Mutating a helical minibinder against a bacterial DUF1330 protein

A methionine on one of the target's helices was the most distinctive residue of this site, its flexible, greasy side chain lying against two helices of the binder. The target was a bacterial DUF1330 domain-containing protein, and the binder a 91-residue minibinder.

Target: MPNDSRPKGYWVAHVDVHDMERYKDYINANGPVFAEYDARFLVRGGGREVREGQFRSRTVVIEFKDFETAKACYDSMAYQDAKALRDPVSAGDMQIIEGYGE

Starting binder: MSEELEEEIEEIEEELQNVENAFFDIQYMMAQGEFNYEDLSRKLRSYGLDDLIHVVKRAKEGKIEEVMEEVLEILLEKAERLEEKLKELSQ

Computed backbone of the complex, before any changes:
Amino acid sequence: MPNDSRPKGYWVAHVDVHDMERYKDYINANGPVFAEYDARFLVRGGGREVREGQFRSRTVVIEFKDFETAKACYDSMAYQDAKALRDPVSAGDMQIIEGYGE
Amino acid sequence: MSEELEEEIEEIEEELQNVENAFFDIQYMMAQGEFNYEDLSRKLRSYGLDDLIHVVKRAKEGKIEEVMEEVLEILLEKAERLEEKLKELSQ
């Protein structure tokens, strides 16, 4: 039986945006990068309820083909250029996580 | 310290979060070429921004991109007002 499904890779981020207008530059720059890596938004802000603990106000979860692809996207020159646009106008925590798989 | 003040701050923070989420969702829709009046209205309702649906309805008479930009400007102004109010209440 061929194994066509490896564990996915994920970016999980919690972000406060300090300048919404300038953050648009990052959004415009990151779109082509995420398309190149076949990234898929699973969570892109939206409604939430905090039940325990504290989290920055905006949650983002992005799915990639696998863990190595998720890391490659982050390390790419194109993403690092986009990241430079968001760094001065946001604060966040972000990690790359391998999904639960078989 | 007043429980009523804490509740007011929480309500404003929740409203600000909804405004910010709407702003970014609409910006992503525009960046991805997703121009759909029904989806825009649905998103505004989901964030409690029903008062902006009249702006969206004008889009049927004009270009949806221009209406989406108008909505983004309104949301940005609303966020700024809510941020100012939070600063005032935090003194």

All structures and binding changes described here were computed, and none was measured experimentally. The binder's first helix ran from the target's Met20 past Ile27 to Phe41, beside Arg44 and Arg58. Each design was compared with the parent, meaning the best design up to that point.

The first mutation was F23L, at a binder ring that rested on the target's Met20 and Lys24. Computed binding went down sharply, and no reliable pose emerged. Leucine probably could not replace the ring's broad surface.

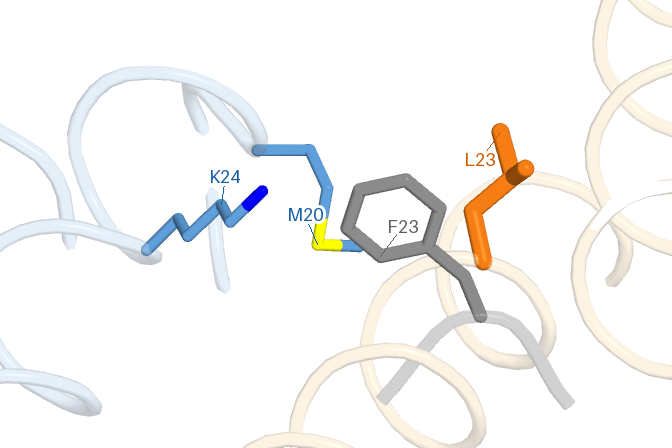
F23L near the target's Met20 and Lys24, with the old side chain gray, the new one orange and target residues blue. Throughout, dashed lines are the polar contacts of just the one model drawn; the discussion ignores those that don't recur across predictions.

Next came E20Q, Y28F and L76P together. Glu20 had touched the target's Met20, and Leu76 its Glu21, while Tyr28 lay against Ile27, Phe41 and Arg44 and hydrogen-bonded to Asn30. This was a far poorer predicted binder, with no dependable placement. Proline may have disrupted the fourth helix, though the design could not separate the mutations.

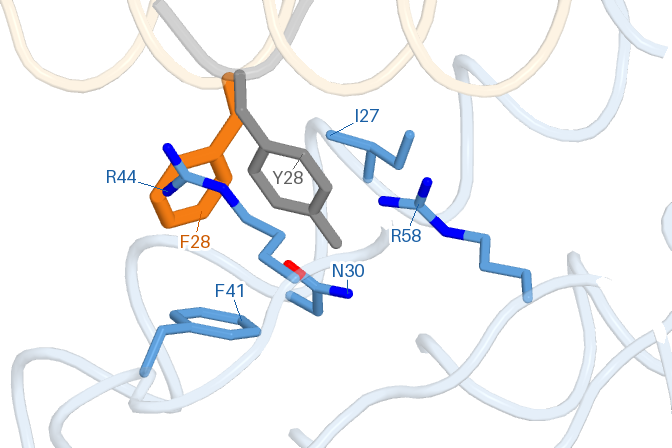
Y28F with the target's Ile27, Asn30, Phe41 and Arg44.

Y28K replaced that same tyrosine on its own. The modelled interface deteriorated badly, leaving the pose uncertain. Lysine presumably suited neither the target's nonpolar Ile27 and Phe41 nor its positive Arg44.

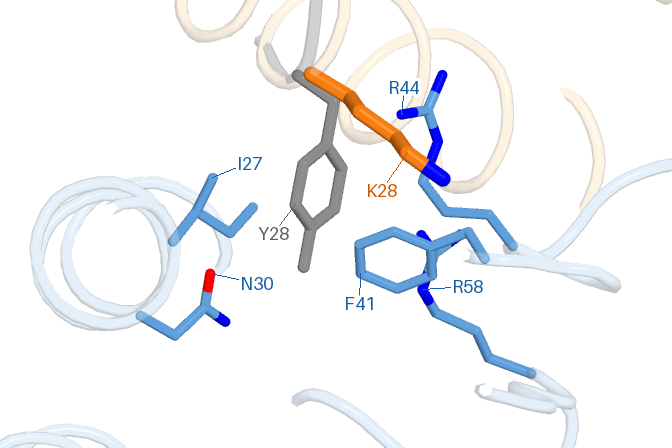
Y28K overlaid on the parent's pose, near the target's Ile27, Phe41 and Arg44.

L76F enlarged the fourth-helix leucine that touched the target's Glu21. It was predicted to be deleterious, and the binder could not be placed with confidence. A rigid ring may have been too bulky there.

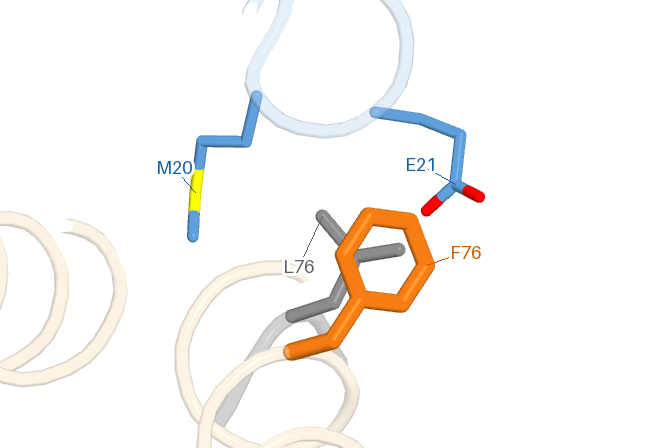
L76F beside the target's Met20 and Glu21.

Y28F alone removed the hydroxyl from the tyrosine that hydrogen-bonded to the target's Asn30. Computed binding stayed about level. Phenylalanine retained only the packing on Arg44, suggesting that the hydrogen bond was dispensable. The starting design remained the parent.

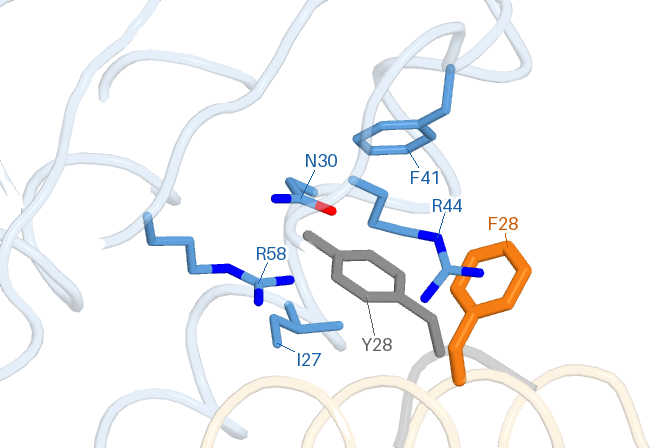
Y28F among the target's Ile27, Asn30, Phe41 and Arg44.

F24L shrank a residue nestled among the target's Val17, Met20, Tyr23, Ile27 and Arg58. The design was predicted to bind much more tightly and became the parent. Leucine kept these neighbors except Ile27, while the binder's Asn21 left Gly46 and made new hydrogen bonds with Ser57 and Arg58. The smaller side chain probably let the helix settle more comfortably.

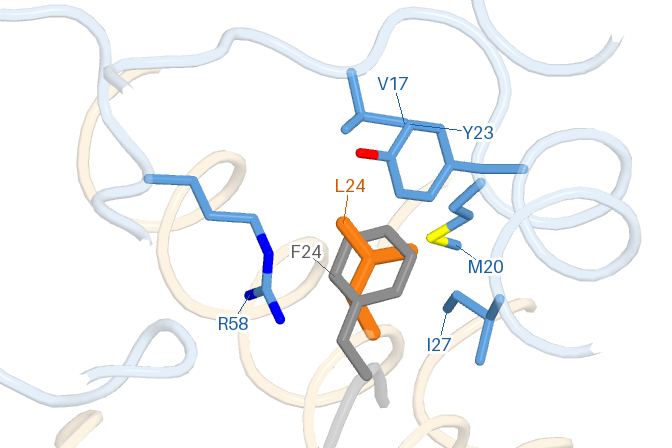
F24L among the target's Val17, Met20, Tyr23, Ile27 and Arg58.

E20K reversed the charge of the glutamate lying against the target's Met20. This design was predicted to bind more weakly. Lysine kept that contact and added hydrogen bonds to the backbone of Val17 and His18, so the contacts did not explain the loss.

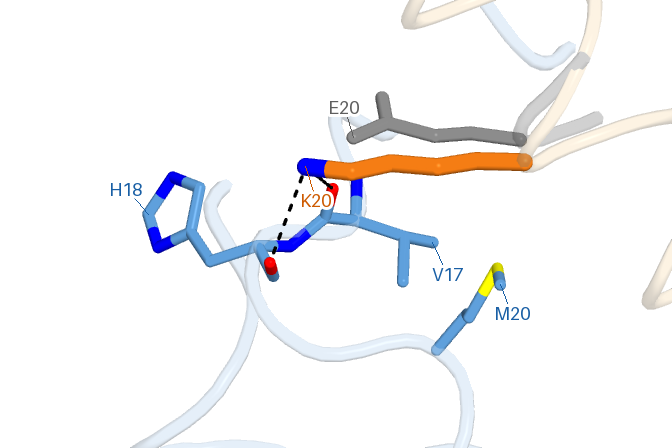
E20K near the target's Val17, His18 and Met20.

Q32Y replaced a glutamine that only grazed the target's Gly31, Phe41 and Arg44. The modelled interface improved, and the mutation was carried forward. Tyrosine packed against Gly31 and Phe41 and hydrogen-bonded to Asn30. Glycine has no side chain, which likely left room for a flat ring.

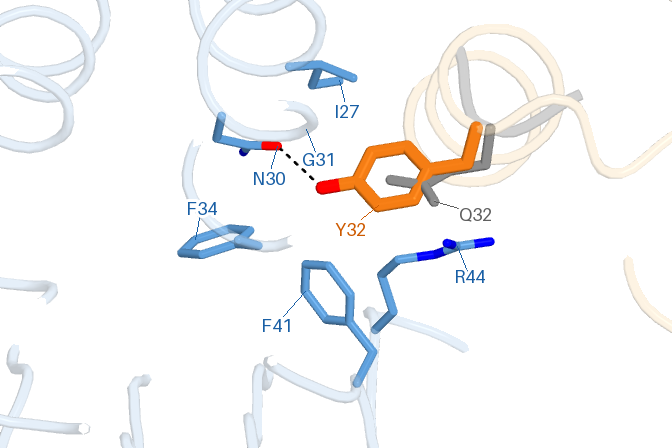
Q32Y with the target's Asn30, Gly31, Phe41 and Arg44.

Y28I put a branched side chain in place of the tyrosine spanning the target's Ile27, Asn30, Phe41 and Arg44. Computed binding fell. Isoleucine reached only Ile27 and Arg44, and the binder's Asn21 lost a hydrogen bond to Arg58. Since phenylalanine had been tolerated, an aromatic shape seemed to matter.

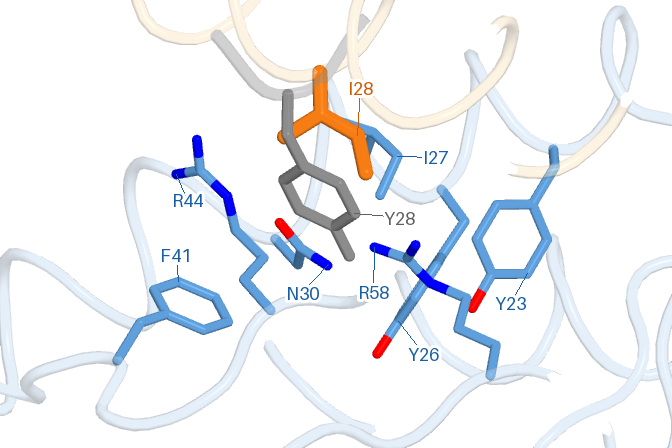
Y28I with the target's Ile27, Asn30, Phe41 and Arg44.

Y32E exchanged the ring on the target's Gly31 and Phe41, and its bond to Asn30, for an acid. The result was a poorer predicted binder. Glutamate formed a salt bridge with Arg44, which apparently did not make up for losing the tyrosine's contacts.

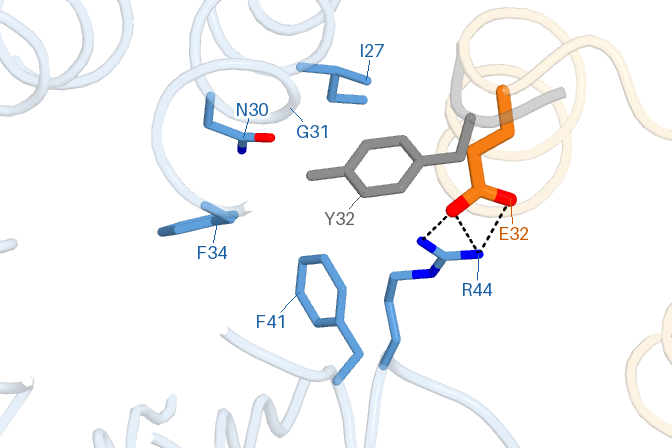
Y32E near the target's Asn30, Gly31, Phe41 and Arg44.

Y32L put an aliphatic residue at that same spot by the target's Asn30, Gly31 and Phe41. It was predicted to be strongly deleterious. Leucine touched only Phe41, so greasiness alone was probably insufficient, though why it fared worse than glutamate was unclear.

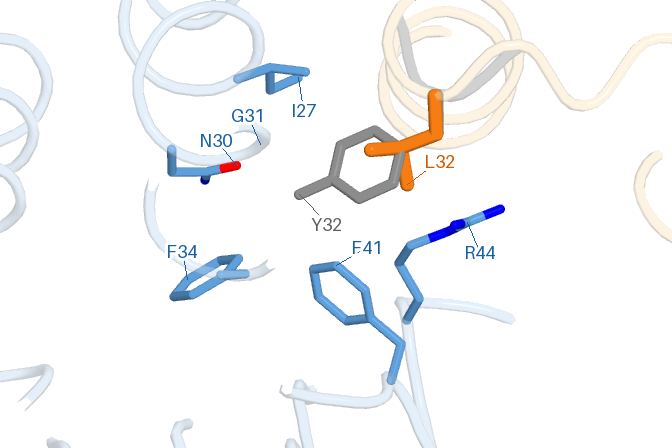
Y32L near the target's Asn30, Gly31 and Phe41.

L24E, D25F and A31L arrived together. Leu24 had sat among the target's Val17, Met20, Tyr23 and Arg58, Asp25 bonded to the Gly46 backbone and paired with Arg58, and Ala31 brushed Ile27 and Asn28. Computed binding dropped steeply, with no trustworthy pose. Burying an acid and losing the salt bridge were both plausible causes, but neither was tested alone.

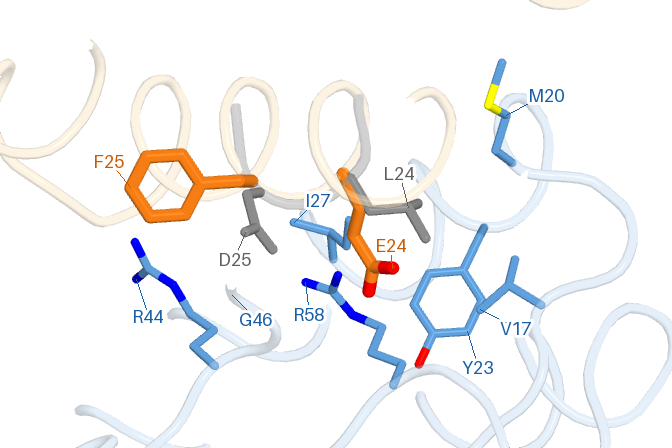
L24E and D25F overlaid on the parent's pose, near the target's Val17, Met20, Tyr23, Gly46 and Arg58.

E34R reversed the charge of a loop glutamate paired with the target's Arg44. The design was predicted to bind far more weakly. The new arginine found no stable partner, and the binder's Asp25 lost its bond to Gly46. Repulsion from Arg44 was the likely cause.

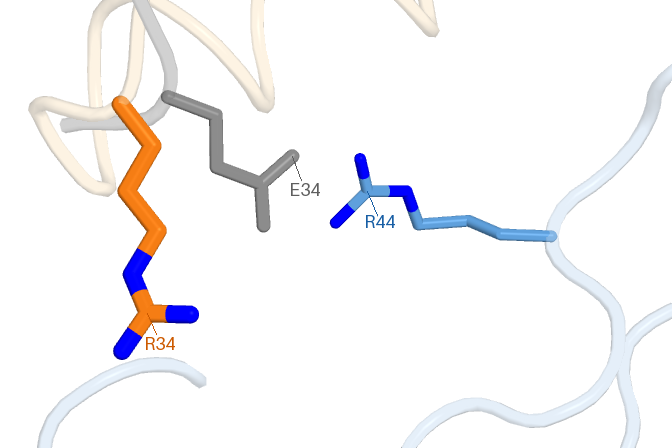
E34R beside the target's Arg44.

Another design combined Q17E, E20K and L72Q. Gln17 had rested on the target's Ser57 and Glu20 on its Met20, while Leu72 had no lasting target contact. The set was predicted to be beneficial and became the parent. Glu17 gained a salt bridge with Arg48, Lys20 bonded to the Val17 backbone, and Gln72 stayed clear of the target. The binder's Phe23 and Leu24 also regained contact with Lys24 and Ile27, respectively. E20K alone had been unfavorable in an earlier parent, and no single mutation could be credited.

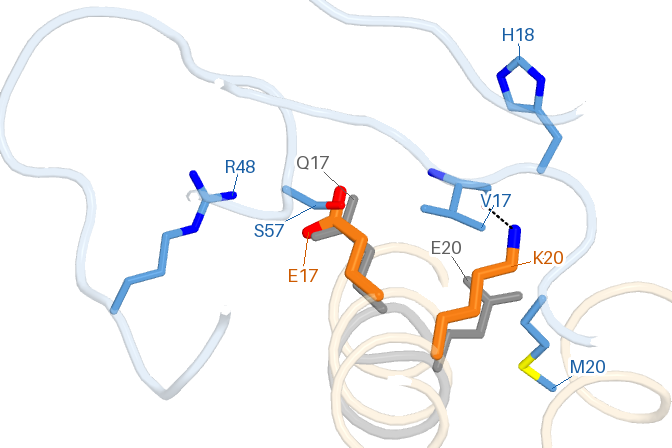
Q17E and E20K with the target's Val17, Met20, Arg48 and Ser57.

L75Q made a fourth-helix leucine polar where it just skimmed the target's Met20. The modelled interface deteriorated severely, and no convincing pose was found. So light a contact hardly explained this; the leucine may have supported the binder's own fold.

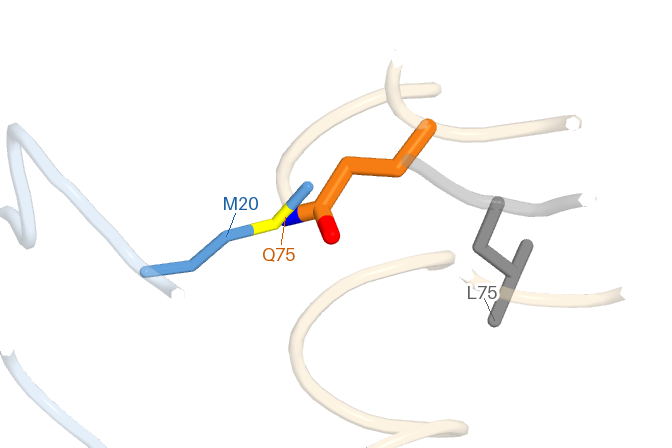
L75Q overlaid on the parent's pose, beside the target's Met20.

Y32F took the hydroxyl off the tyrosine that covered the target's Gly31 and Phe41 and bonded to Asn30. Computed binding went down. The ring kept its packing but lost the hydrogen bond, suggesting that this hydroxyl contributed, unlike the one on the binder's Tyr28.

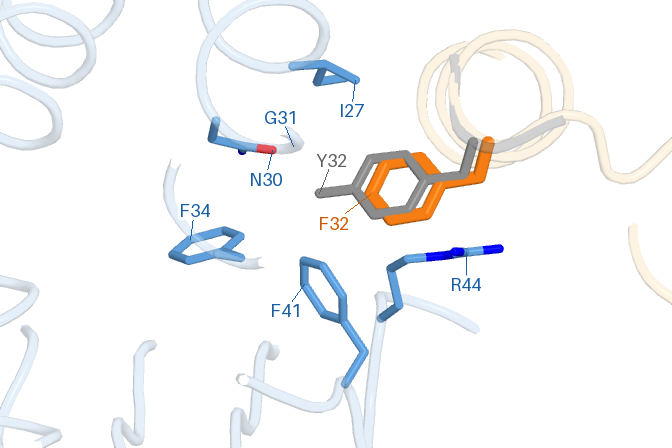
Y32F with the target's Asn30, Gly31 and Phe41.

E34N neutralized the loop glutamate that paired with the target's Arg44. It was predicted to be roughly neutral and was not kept. Asparagine made no persistent contact, while the binder's Lys43 picked up a bond to the Arg44 backbone. Avoiding positive charge at position 34 apparently mattered more than keeping the salt bridge.

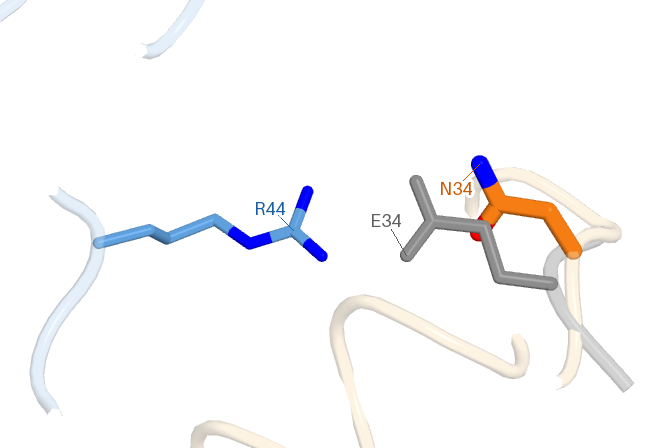
E34N beside the target's Arg44.

Q27R altered a glutamine that lay against the target's Lys24 and Ile27 and hydrogen-bonded to Asn28. This made a much poorer predicted binder, whose pose was unresolved. Arginine probably crowded the spot and brought positive charge too near Lys24.

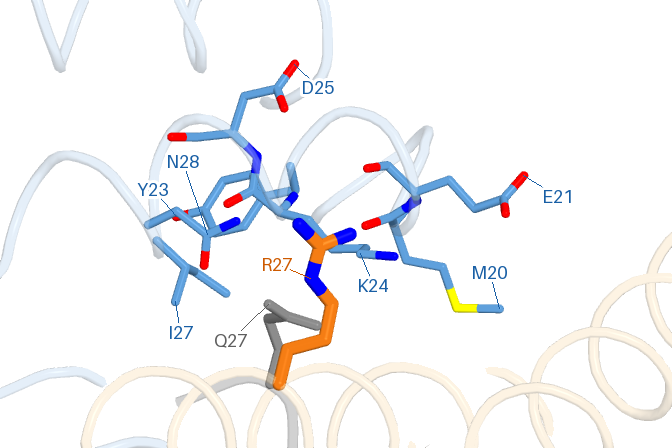
Q27R overlaid on the parent's pose, near the target's Lys24, Ile27 and Asn28.

E17H replaced the glutamate that touched the target's Ser57 and paired with Arg48. Computed binding was essentially unchanged, so the parent stood. Histidine kept the Ser57 contact without the salt bridge, which therefore seemed inessential.

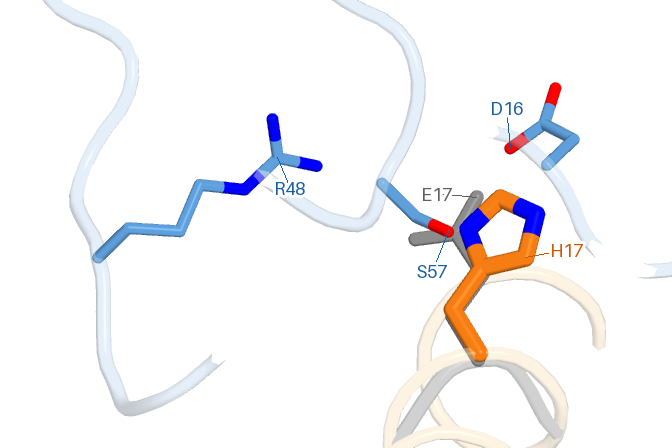
E17H near the target's Arg48 and Ser57.

The best design overall carried Q17E, E20K, F24L, Q32Y and L72Q. It had a confidently modelled interface and was predicted to bind much more tightly than the starting design.

Final binder: MSEELEEEIEEIEEELENVKNAFLDIQYMMAYGEFNYEDLSRKLRSYGLDDLIHVVKRAKEGKIEEVMEEVQEILLEKAERLEEKLKELSQ

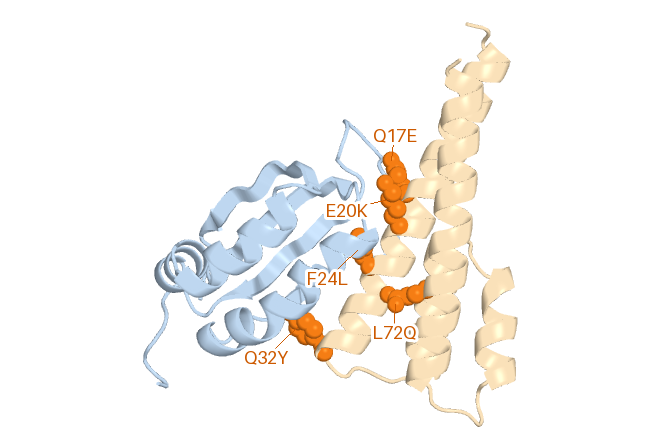
The final complex, with the target pale blue, the binder pale orange and the side chains that differ from the start as orange spheres.

The predictions favored a binder whose first helix carried the interface with closely fitted side chains. Around the target's Met20, they preferred phenylalanine over leucine at binder position 23 and the reverse at 24, with leucines retained at 75 and 76. Toward the target's Phe41, they favored an aromatic ring at 28 and specifically tyrosine at 32, able to cover Gly31 and reach Asn30. Gln27 suited the target's Lys24 and Asn28, while Asn21 and Asp25 supplied polar partners for Arg58, although neither was tested alone.

The changes to avoid, by these predictions, were positive charges at binder positions 27, 28 and 34, near the target's Lys24 and Arg44, and the loss of the rings at 23, 28 and 32. Salt bridges at 17 and 34 appeared optional, and one at 32 was a poor trade for tyrosine.